# Mutating a minibinder against a Priestia isochorismatase family protein

The target is an isochorismatase family protein from Priestia.

Target sequence: MYKNVKIFRKNKETENHLKENKIEKVVIVGLTTPHYVSTFTRMSDNLGFETYLVSDATAAFAIKGADHAYYPAEQIHTVSLATLDNEFAKVLTTEELIKKLNLTEAIQSY

Starting binder: DDDDDDADAMDVLSAPLAGPGIQLAAAVPRRPLPPNYEPDASVFKTVEIPAAGGEVVRITNSFDPETRRARVRVEVVRPPRQ

The two are predicted to dock like this:
């Protein structure tokens, strides 16, 4: 069932949804680490949410810069994470996130 | 003012996670990748995170070479009971 996945096409709609549902913690994934992931991470922190960024659920592309230098994808990704960690988000892996969520484990019955 | 312009640059896919007040937000680019960007295999990642109600959120990052678009799929799945 995919009815719990909501799609927001405007930043204001995303903000309104999070606030209306009393969300306190935002877990960020997606593409790409230096661009939209970074933009949303910074916005989430500026709005007052406790922001987590999942390092193994984000990625970057390699970039040929204006100076024609080649910047490898993993370097772009790692540097982008470094610019966000502790300033705007807590950077963590999926495994570390799951450990934080273990306190909410429910008995599967249905 | 500029709300619509920001929204046109990316979609945000959202799903509740396990625990109170915790929401997943996936940034999904809407524009094709500019020519100076080069994707590689490291873009293809799949992770699963516990969701509310005993469900799992599955996130799949990928790249479509025909359209040159980054893709992020978010699915809420219920593990089989039997």
């Amino acid at each position: 069932m995919y009815k719990n996945v909501k799609i927001f096409r405007k930043n204001k709609e995303t903000e309104n949804h999070l606030k209306e549902n009393k969300i306190e913690k935002v877990v960020i994934v997606g593409l790409t680490t230096p661009h939209y992931v970074s933009t949303f991470t910074r916005m989430s922190d500026n709005l007052g949410f406790e922001t987590y960024l999942v390092s193994d659920a984000t990625a970057a592309f390699a970039i040929k810069g204006a100076d024609h230098a080649y910047y490898p994808a993993e370097q772009i990704h790692t540097v982008s994470l470094a610019t966000l960690d502790n300033e705007f988000a807590k950077v963590l892996t999926t495994e570390e996130l799951i450990k934080k969520l273990n306190l909410t484990e429910a008995i599967q019955s249905y | 003012d500029d709300d619509d312009d920001d929204a046109d640059a990316m979609d945000v896919l959202s799903a509740p996670l396990a625990g109170p007040g915790i929401q997943l937000a996936a940034a999904v680019p809407r524009r094709p990748l500019p020519p100076n960007y080069e994707p590689d295999a490291s873009v293809f990642k799949t992770v699963e995170i516990p969701a509310a109600g005993g469900e799992v959120v599955r996130i799949t990052n990928s790249f479509d070479p025909e359209t040159r678009r980054a893709r992020v799929r978010v699915e809420v799945v219920r593990p089989p009971r039997q």

All structures and outcomes here are computed predictions, not laboratory measurements.

## Trial 1: M10L+V12Q

Q: In the binder's first strand, M10 touches target Y36 and F40, while V12 touches target T14 and F40 and pairs with F8's backbone. Is M10L+V12Q predicted to improve on the parent, the best design so far?

A: No, it is a step backward. Neither new residue holds a contact, and neighbors lose target K6 and I7, suggesting that the strand loses a hydrophobic anchor.

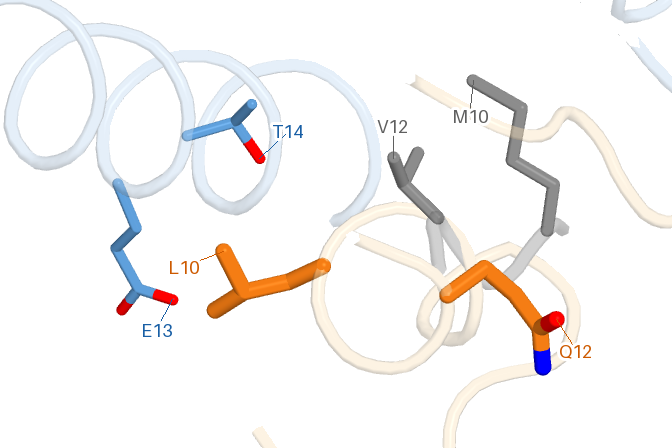
M10L+V12Q near target E13 and T14, with the parent overlaid on the new pose: old side chains gray, new orange, target blue. These views use one predicted model apiece and draw its polar contacts as dashes; the discussion ignores those that don't recur across predictions.

## Trial 2: S42P+V76A

Q: Binder loop residue S42 grazes target A59, A60 and A73; strand residue V76 grazes target N4 and V5. What is the expected effect of S42P+V76A?

A: Essentially none. P42 has no stable contact and A76 remains peripheral, so neither position seems to contribute much.

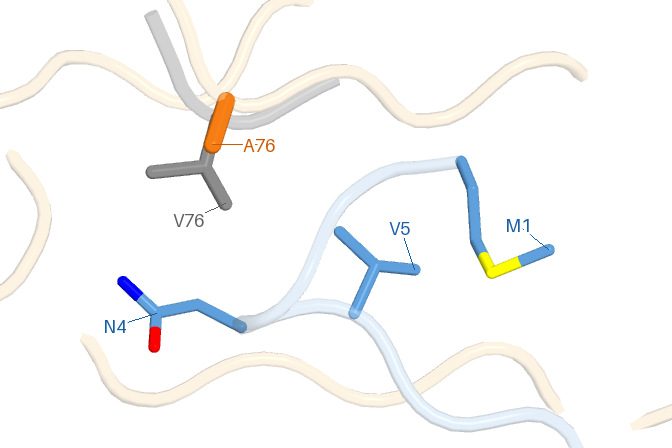
V76A beside target M1, N4 and V5.

## Trial 3: A25F+A27I

Q: In the binder's second strand, A25 touches target F40, and A27 target Y36 and V37. Any binding benefit from A25F+A27I?

A: No predicted benefit, no harm. F25 adds target H17, L18 and V26, and I27 reaches F40. Contacts lost elsewhere may offset these gains.

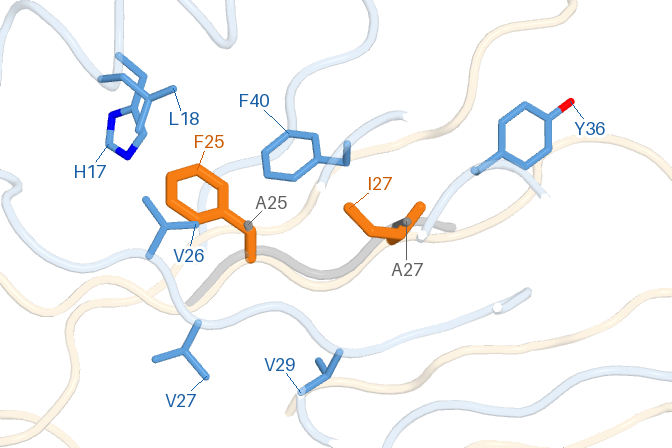
A25F+A27I among target H17, L18, V26, Y36 and F40.

## Trial 4: L13F+E48L+V74F

Q: On the binder's strands, L13 touches target I7, E48 skims T94 and I98, and V74 meets V5. Does L13F+E48L+V74F diminish binding?

A: No, predicted binding is undiminished. F13 adds target V5, F74 retains it, and L48 stays marginal. These sites apparently accept bulk without rewarding it.

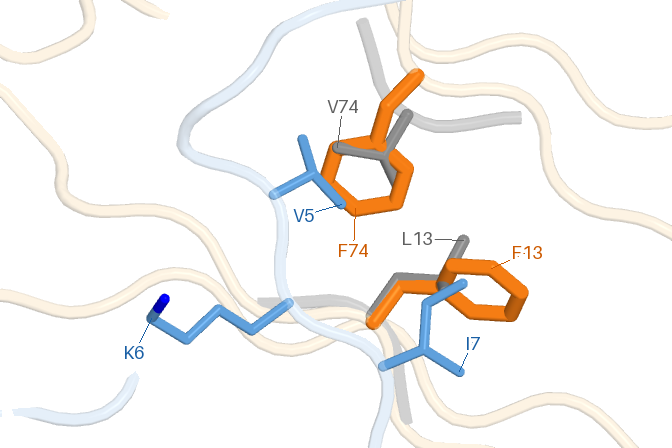
L13F+V74F beside target V5, K6 and I7.

## Trial 5: N61L+A70P

Q: Binder N61, in the fourth strand, touches target L31 and hydrogen-bonds to A57's backbone; binder A70, in the fifth, touches target L31 and F61. Does N61L+A70P make a weaker binder?

A: No, a predicted stronger one, which becomes the parent. L61 trades the hydrogen bond for packing against target G30, L31, A57 and T58, while P70 keeps F61. Leucine plausibly suits this largely nonpolar patch, though neither mutation is tested alone.

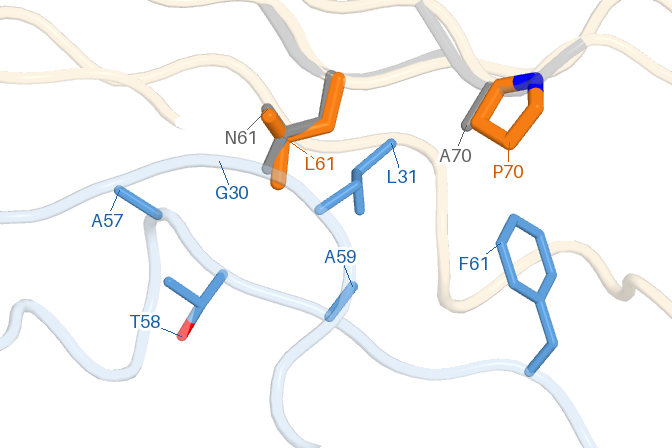
N61L+A70P among target G30, L31, A57, T58 and F61.

## Trial 6: A7L+L13A

Q: Binder helix residue A7 has no stable contact, and L13 touches target I7. Is A7L+L13A a predicted improvement?

A: No, roughly equal. L7 finds no partner and A13 only grazes the target, so side-chain packing at 13 looks dispensable.

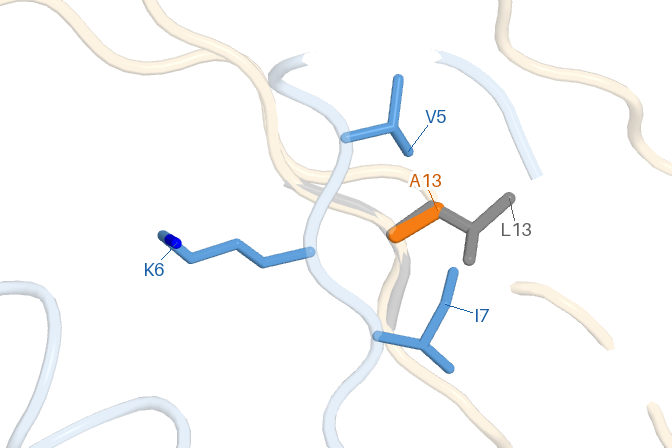
L13A beside target V5, K6 and I7.

## Trial 7: L24H+P70V+V76I

Q: Binder L24, in the second strand, rests against target V29; P70 touches target F61, and V76 skims Y2, K3 and V5. How should L24H+P70V+V76I affect binding?

A: It is expected to diminish binding greatly. V70 adds target L31 and I76 packs against V5, but H24 scarcely reaches V29. A polar ring facing target valines may be costly, as may losing the proline.

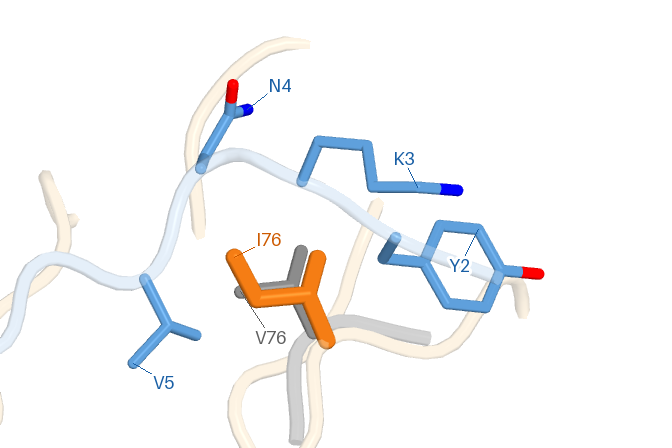
V76I near target Y2, K3, N4 and V5.

## Trial 8: A9H+L17F+V47I

Q: Binder A9 (helix), L17 (loop) and V47 (strand) touch target Y36, V27 and the D56/A57/T94 patch, respectively. Any benefit from A9H+L17F+V47I?

A: None; it is a predicted liability. Those contacts persist, H9 adds a backbone hydrogen bond to target Y36, and F17 reaches target L103. The contacts do not explain the decline.

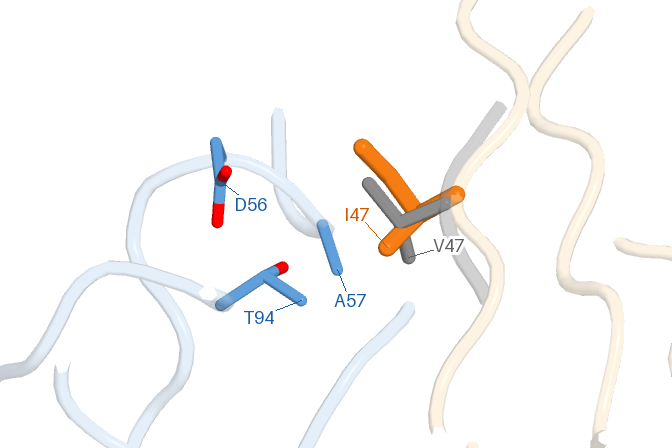
V47I beside target D56, A57 and T94.

## Trial 9: L24N+E38P

Q: Binder L24 touches target V29, while loop residue E38 pairs with target A62's backbone and forms a salt bridge with K64. Is binding diminished in L24N+E38P?

A: Yes, predicted binding falls. N24 loses target V29. P38, lacking both an amide hydrogen and a charge, merely rests against A62. Either mutation could be responsible, though both polar replacements at 24 occur in poorer designs.

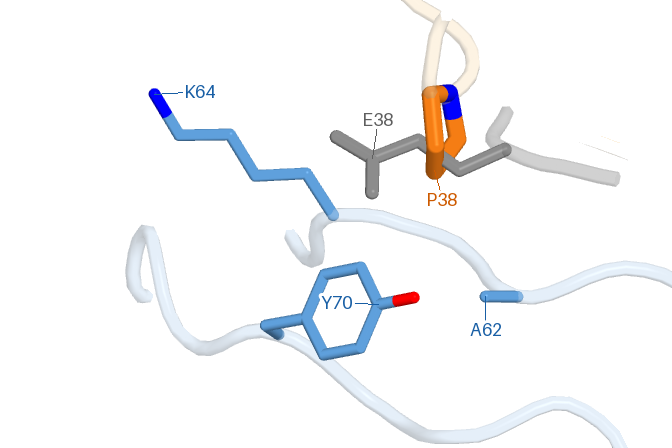
E38P near target A62, K64 and Y70.

## Trial 10: D1I+E38H+V77I

Q: Binder D1 and V77 lack stable contacts, whereas E38 engages target A62 and K64. Does D1I+E38H+V77I weaken binding?

A: No, modelled binding is unchanged. Neither isoleucine engages. H38 keeps the backbone bond and touches target Y70, suggesting that the salt bridge is expendable.

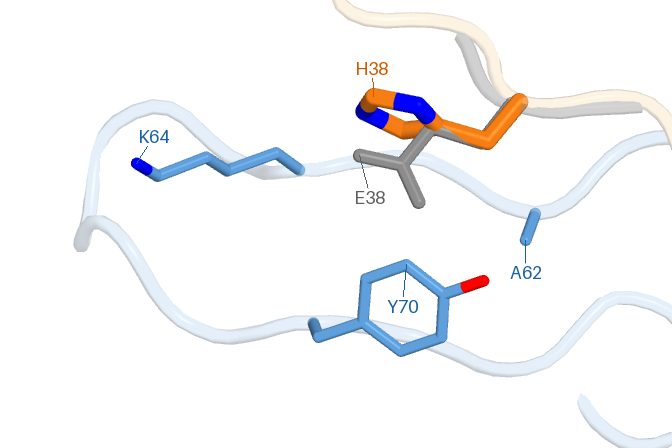
E38H near target A62, K64 and Y70.

## Trial 11: A15Y+E75F

Q: On the binder's strands, A15 grazes target N4 and V5, and E75 touches and hydrogen-bonds to target Y2. Is A15Y+E75F predicted to beat the parent?

A: No, they are roughly equal. Y15 packs against target N4 and V5; F75 keeps Y2 without the hydrogen bond. Aromatics near the target's N-terminus seem to add little.

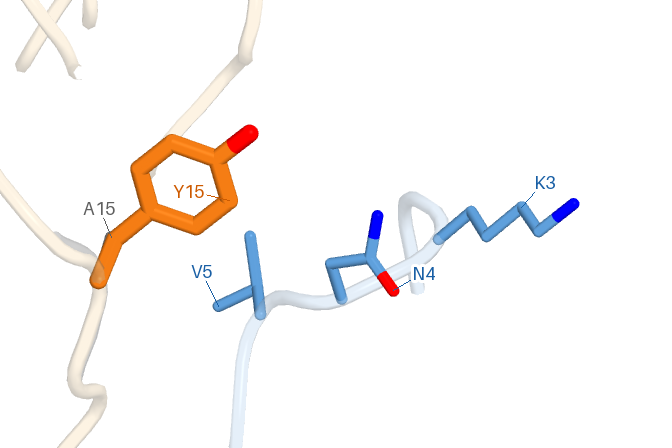
A15Y beside target K3, N4 and V5.

## Trial 12: Q23E+A27I+Y37Q

Q: In the binder's second strand, Q23 touches target L18 and I23, and A27 target Y36 and V37. Binder loop residue Y37 hydrogen-bonds to target H35 and touches F61 and I63. What is expected of Q23E+A27I+Y37Q?

A: It is expected to enhance binding, and becomes the parent. With strand pairing intact, E23 gains a hydrogen bond to target H17 and I27 reaches F40, while Q37 retains only I63. Carboxylate plausibly suits histidine, and isoleucine the aromatic patch, but credit cannot be assigned; A27I gave no gain alongside A25F.

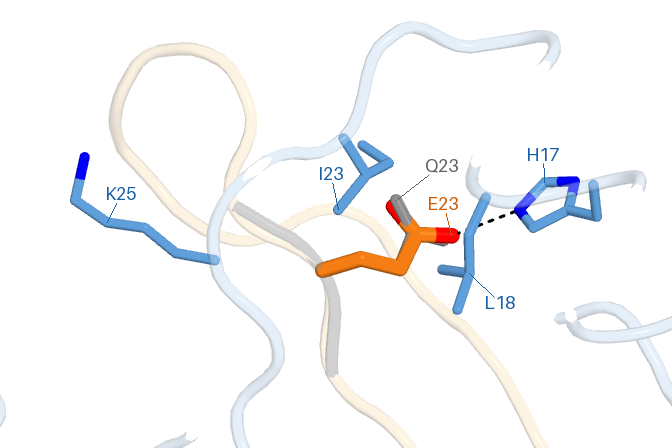
Q23E among target H17, L18, I23 and K25.

## Trial 13: A7L+V43T+A52P

Q: Binder A7 and A52 lack stable contacts; loop residue V43 touches target L31 and F61. Any benefit from A7L+V43T+A52P?

A: Neither benefit nor harm is predicted. L7 and P52 stay unengaged. T43 swaps target L31 for a hydrogen bond to A60's backbone, apparently an even trade.

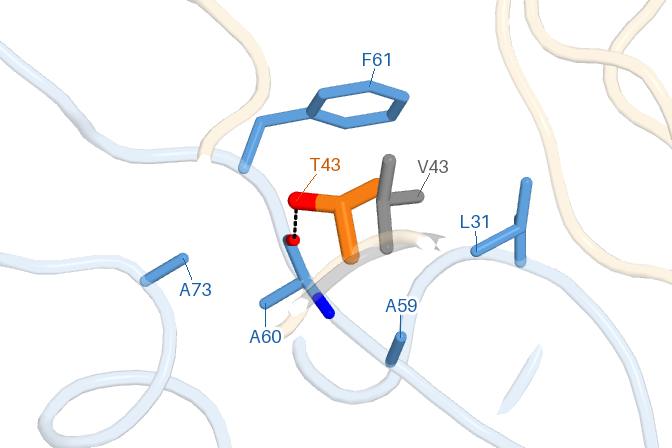
V43T near target L31, A60 and F61.

## Trial 14: L13A+E55L+V72T

Q: On the binder's strands, L13 touches target I7, E55 skims K3, and V72 meets G30 and L31. Is binding diminished in L13A+E55L+V72T?

A: No, computed binding holds. All three new residues only brush the target, suggesting that close packing here is optional.

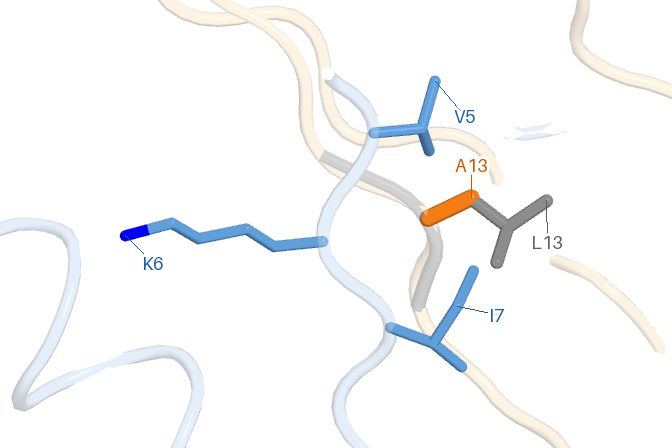
L13A near target V5, K6 and I7.

## Trial 15: D6L+A7L+V43T

Q: In the binder's helix, D6 grazes target R9 and A7 is unengaged; binder V43 touches target L31 and F61. Does D6L+A7L+V43T make a weaker binder?

A: No, predicted binding is unchanged. T43 again bonds to target A60's backbone, and neither leucine settles on the target, probably leaving their hydrophobicity unused.

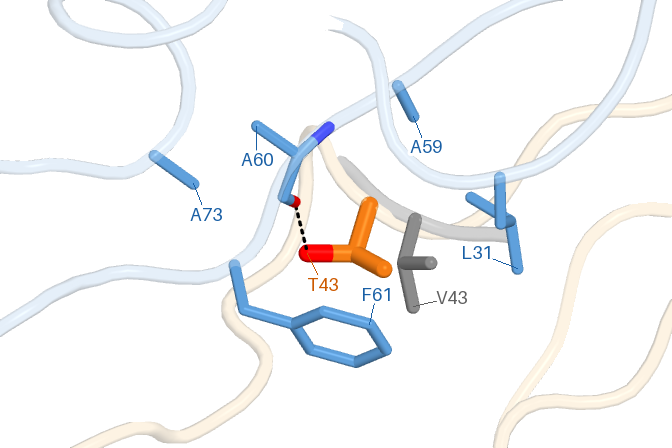
V43T beside target L31, A60 and F61.

## Trial 16: S14F+E23W+A25L

Q: Binder S14, E23 and A25 all pair with target backbone. S14 touches target F8, E23 meets H17, L18 and I23, and A25 touches F40. Is S14F+E23W+A25L a predicted improvement?

A: No, a large step backward. The binder cannot be placed reliably, so its contacts are unknown. Crowding is plausible, perhaps at 14 or 23, since 25 earlier accepted phenylalanine.

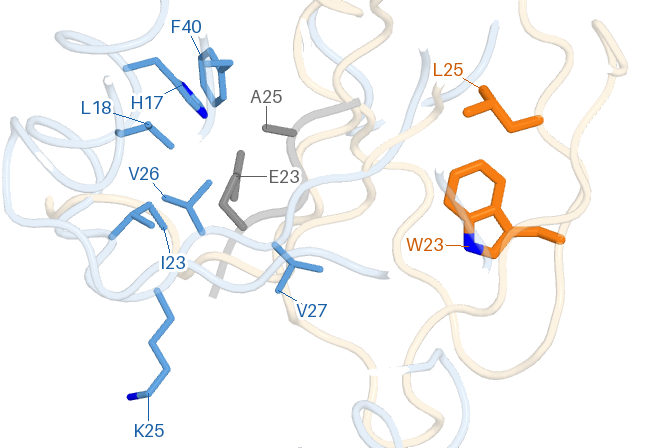
E23W+A25L overlaid on the parent's pose, near target H17, L18, I23 and F40.

## Trial 17: A7L+V72T

Q: Binder A7 has no steady partner, and V72 touches target G30 and L31. What effect is expected from A7L+V72T?

A: No appreciable effect. L7 reaches target N11 while T72 sits more loosely. Threonine's valine-like shape may explain the tolerance.

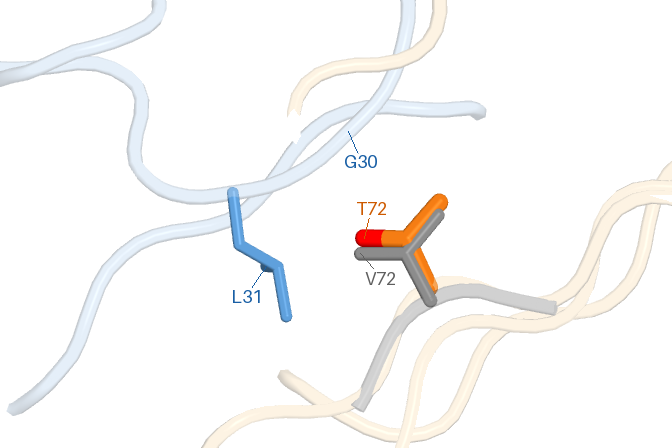
V72T beside target G30 and L31.

## Trial 18: A7L+L13A

Q: Binder A7 is unengaged and L13 touches target I7. Any benefit from A7L+L13A in this parent?

A: No predicted benefit, no harm. L7 touches target R9 and A13 largely releases I7. Leucine's shifting partners suggest that position 7 has no defined pocket.

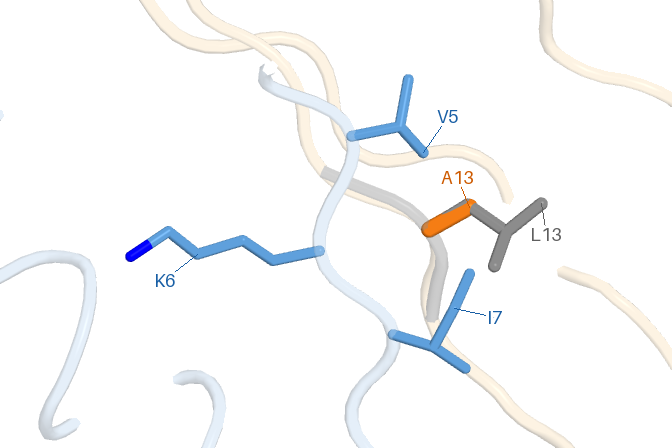
L13A alongside target V5, K6 and I7.

## The resulting design: Q23E+A27I+Y37Q+N61L+A70P

The best design combines trials 5 and 12. It has a confidently modelled interface and is predicted to bind better than the start.

Final binder: DDDDDDADAMDVLSAPLAGPGIELAAIVPRRPLPPNQEPDASVFKTVEIPAAGGEVVRITLSFDPETRRPRVRVEVVRPPRQ

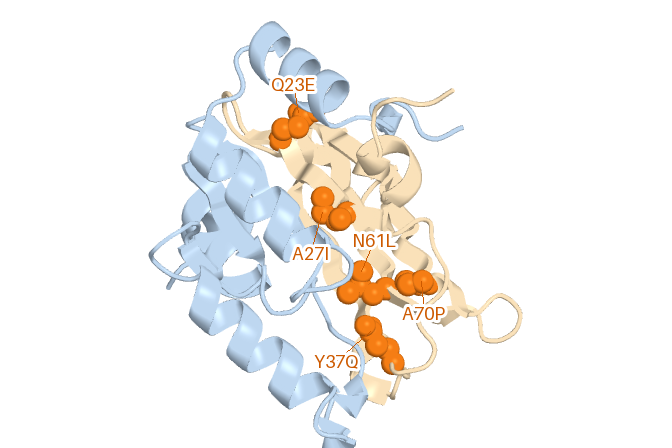
The final complex, with the target pale blue, the binder pale orange and the mutated side chains as orange spheres.

## What this target wants

The predictions favor a binder that pairs backbone to backbone with the target: binder 12 and 14 with target F8 and K6, binder 21–27 along target E24–L31, and binder 36 and 38 with target K64 and A62.

Around this framework, they favor nonpolar side chains: binder M10, V12 and I27 against target F40, L24 against target V29, and L61 with P70 around target L31 and F61. The best design also offers target H17 a hydrogen-bond acceptor, E23, and manages with glutamine at 37. These preferences are inferred from grouped mutations.

Binder positions 7, 13, 43 and 72 tolerate the replacements tried, and extra contacts alone promise no gain. The predictions argue against polar residues at 24, proline at 38, and the combinations M10L+V12Q, A9H+L17F+V47I and especially S14F+E23W+A25L.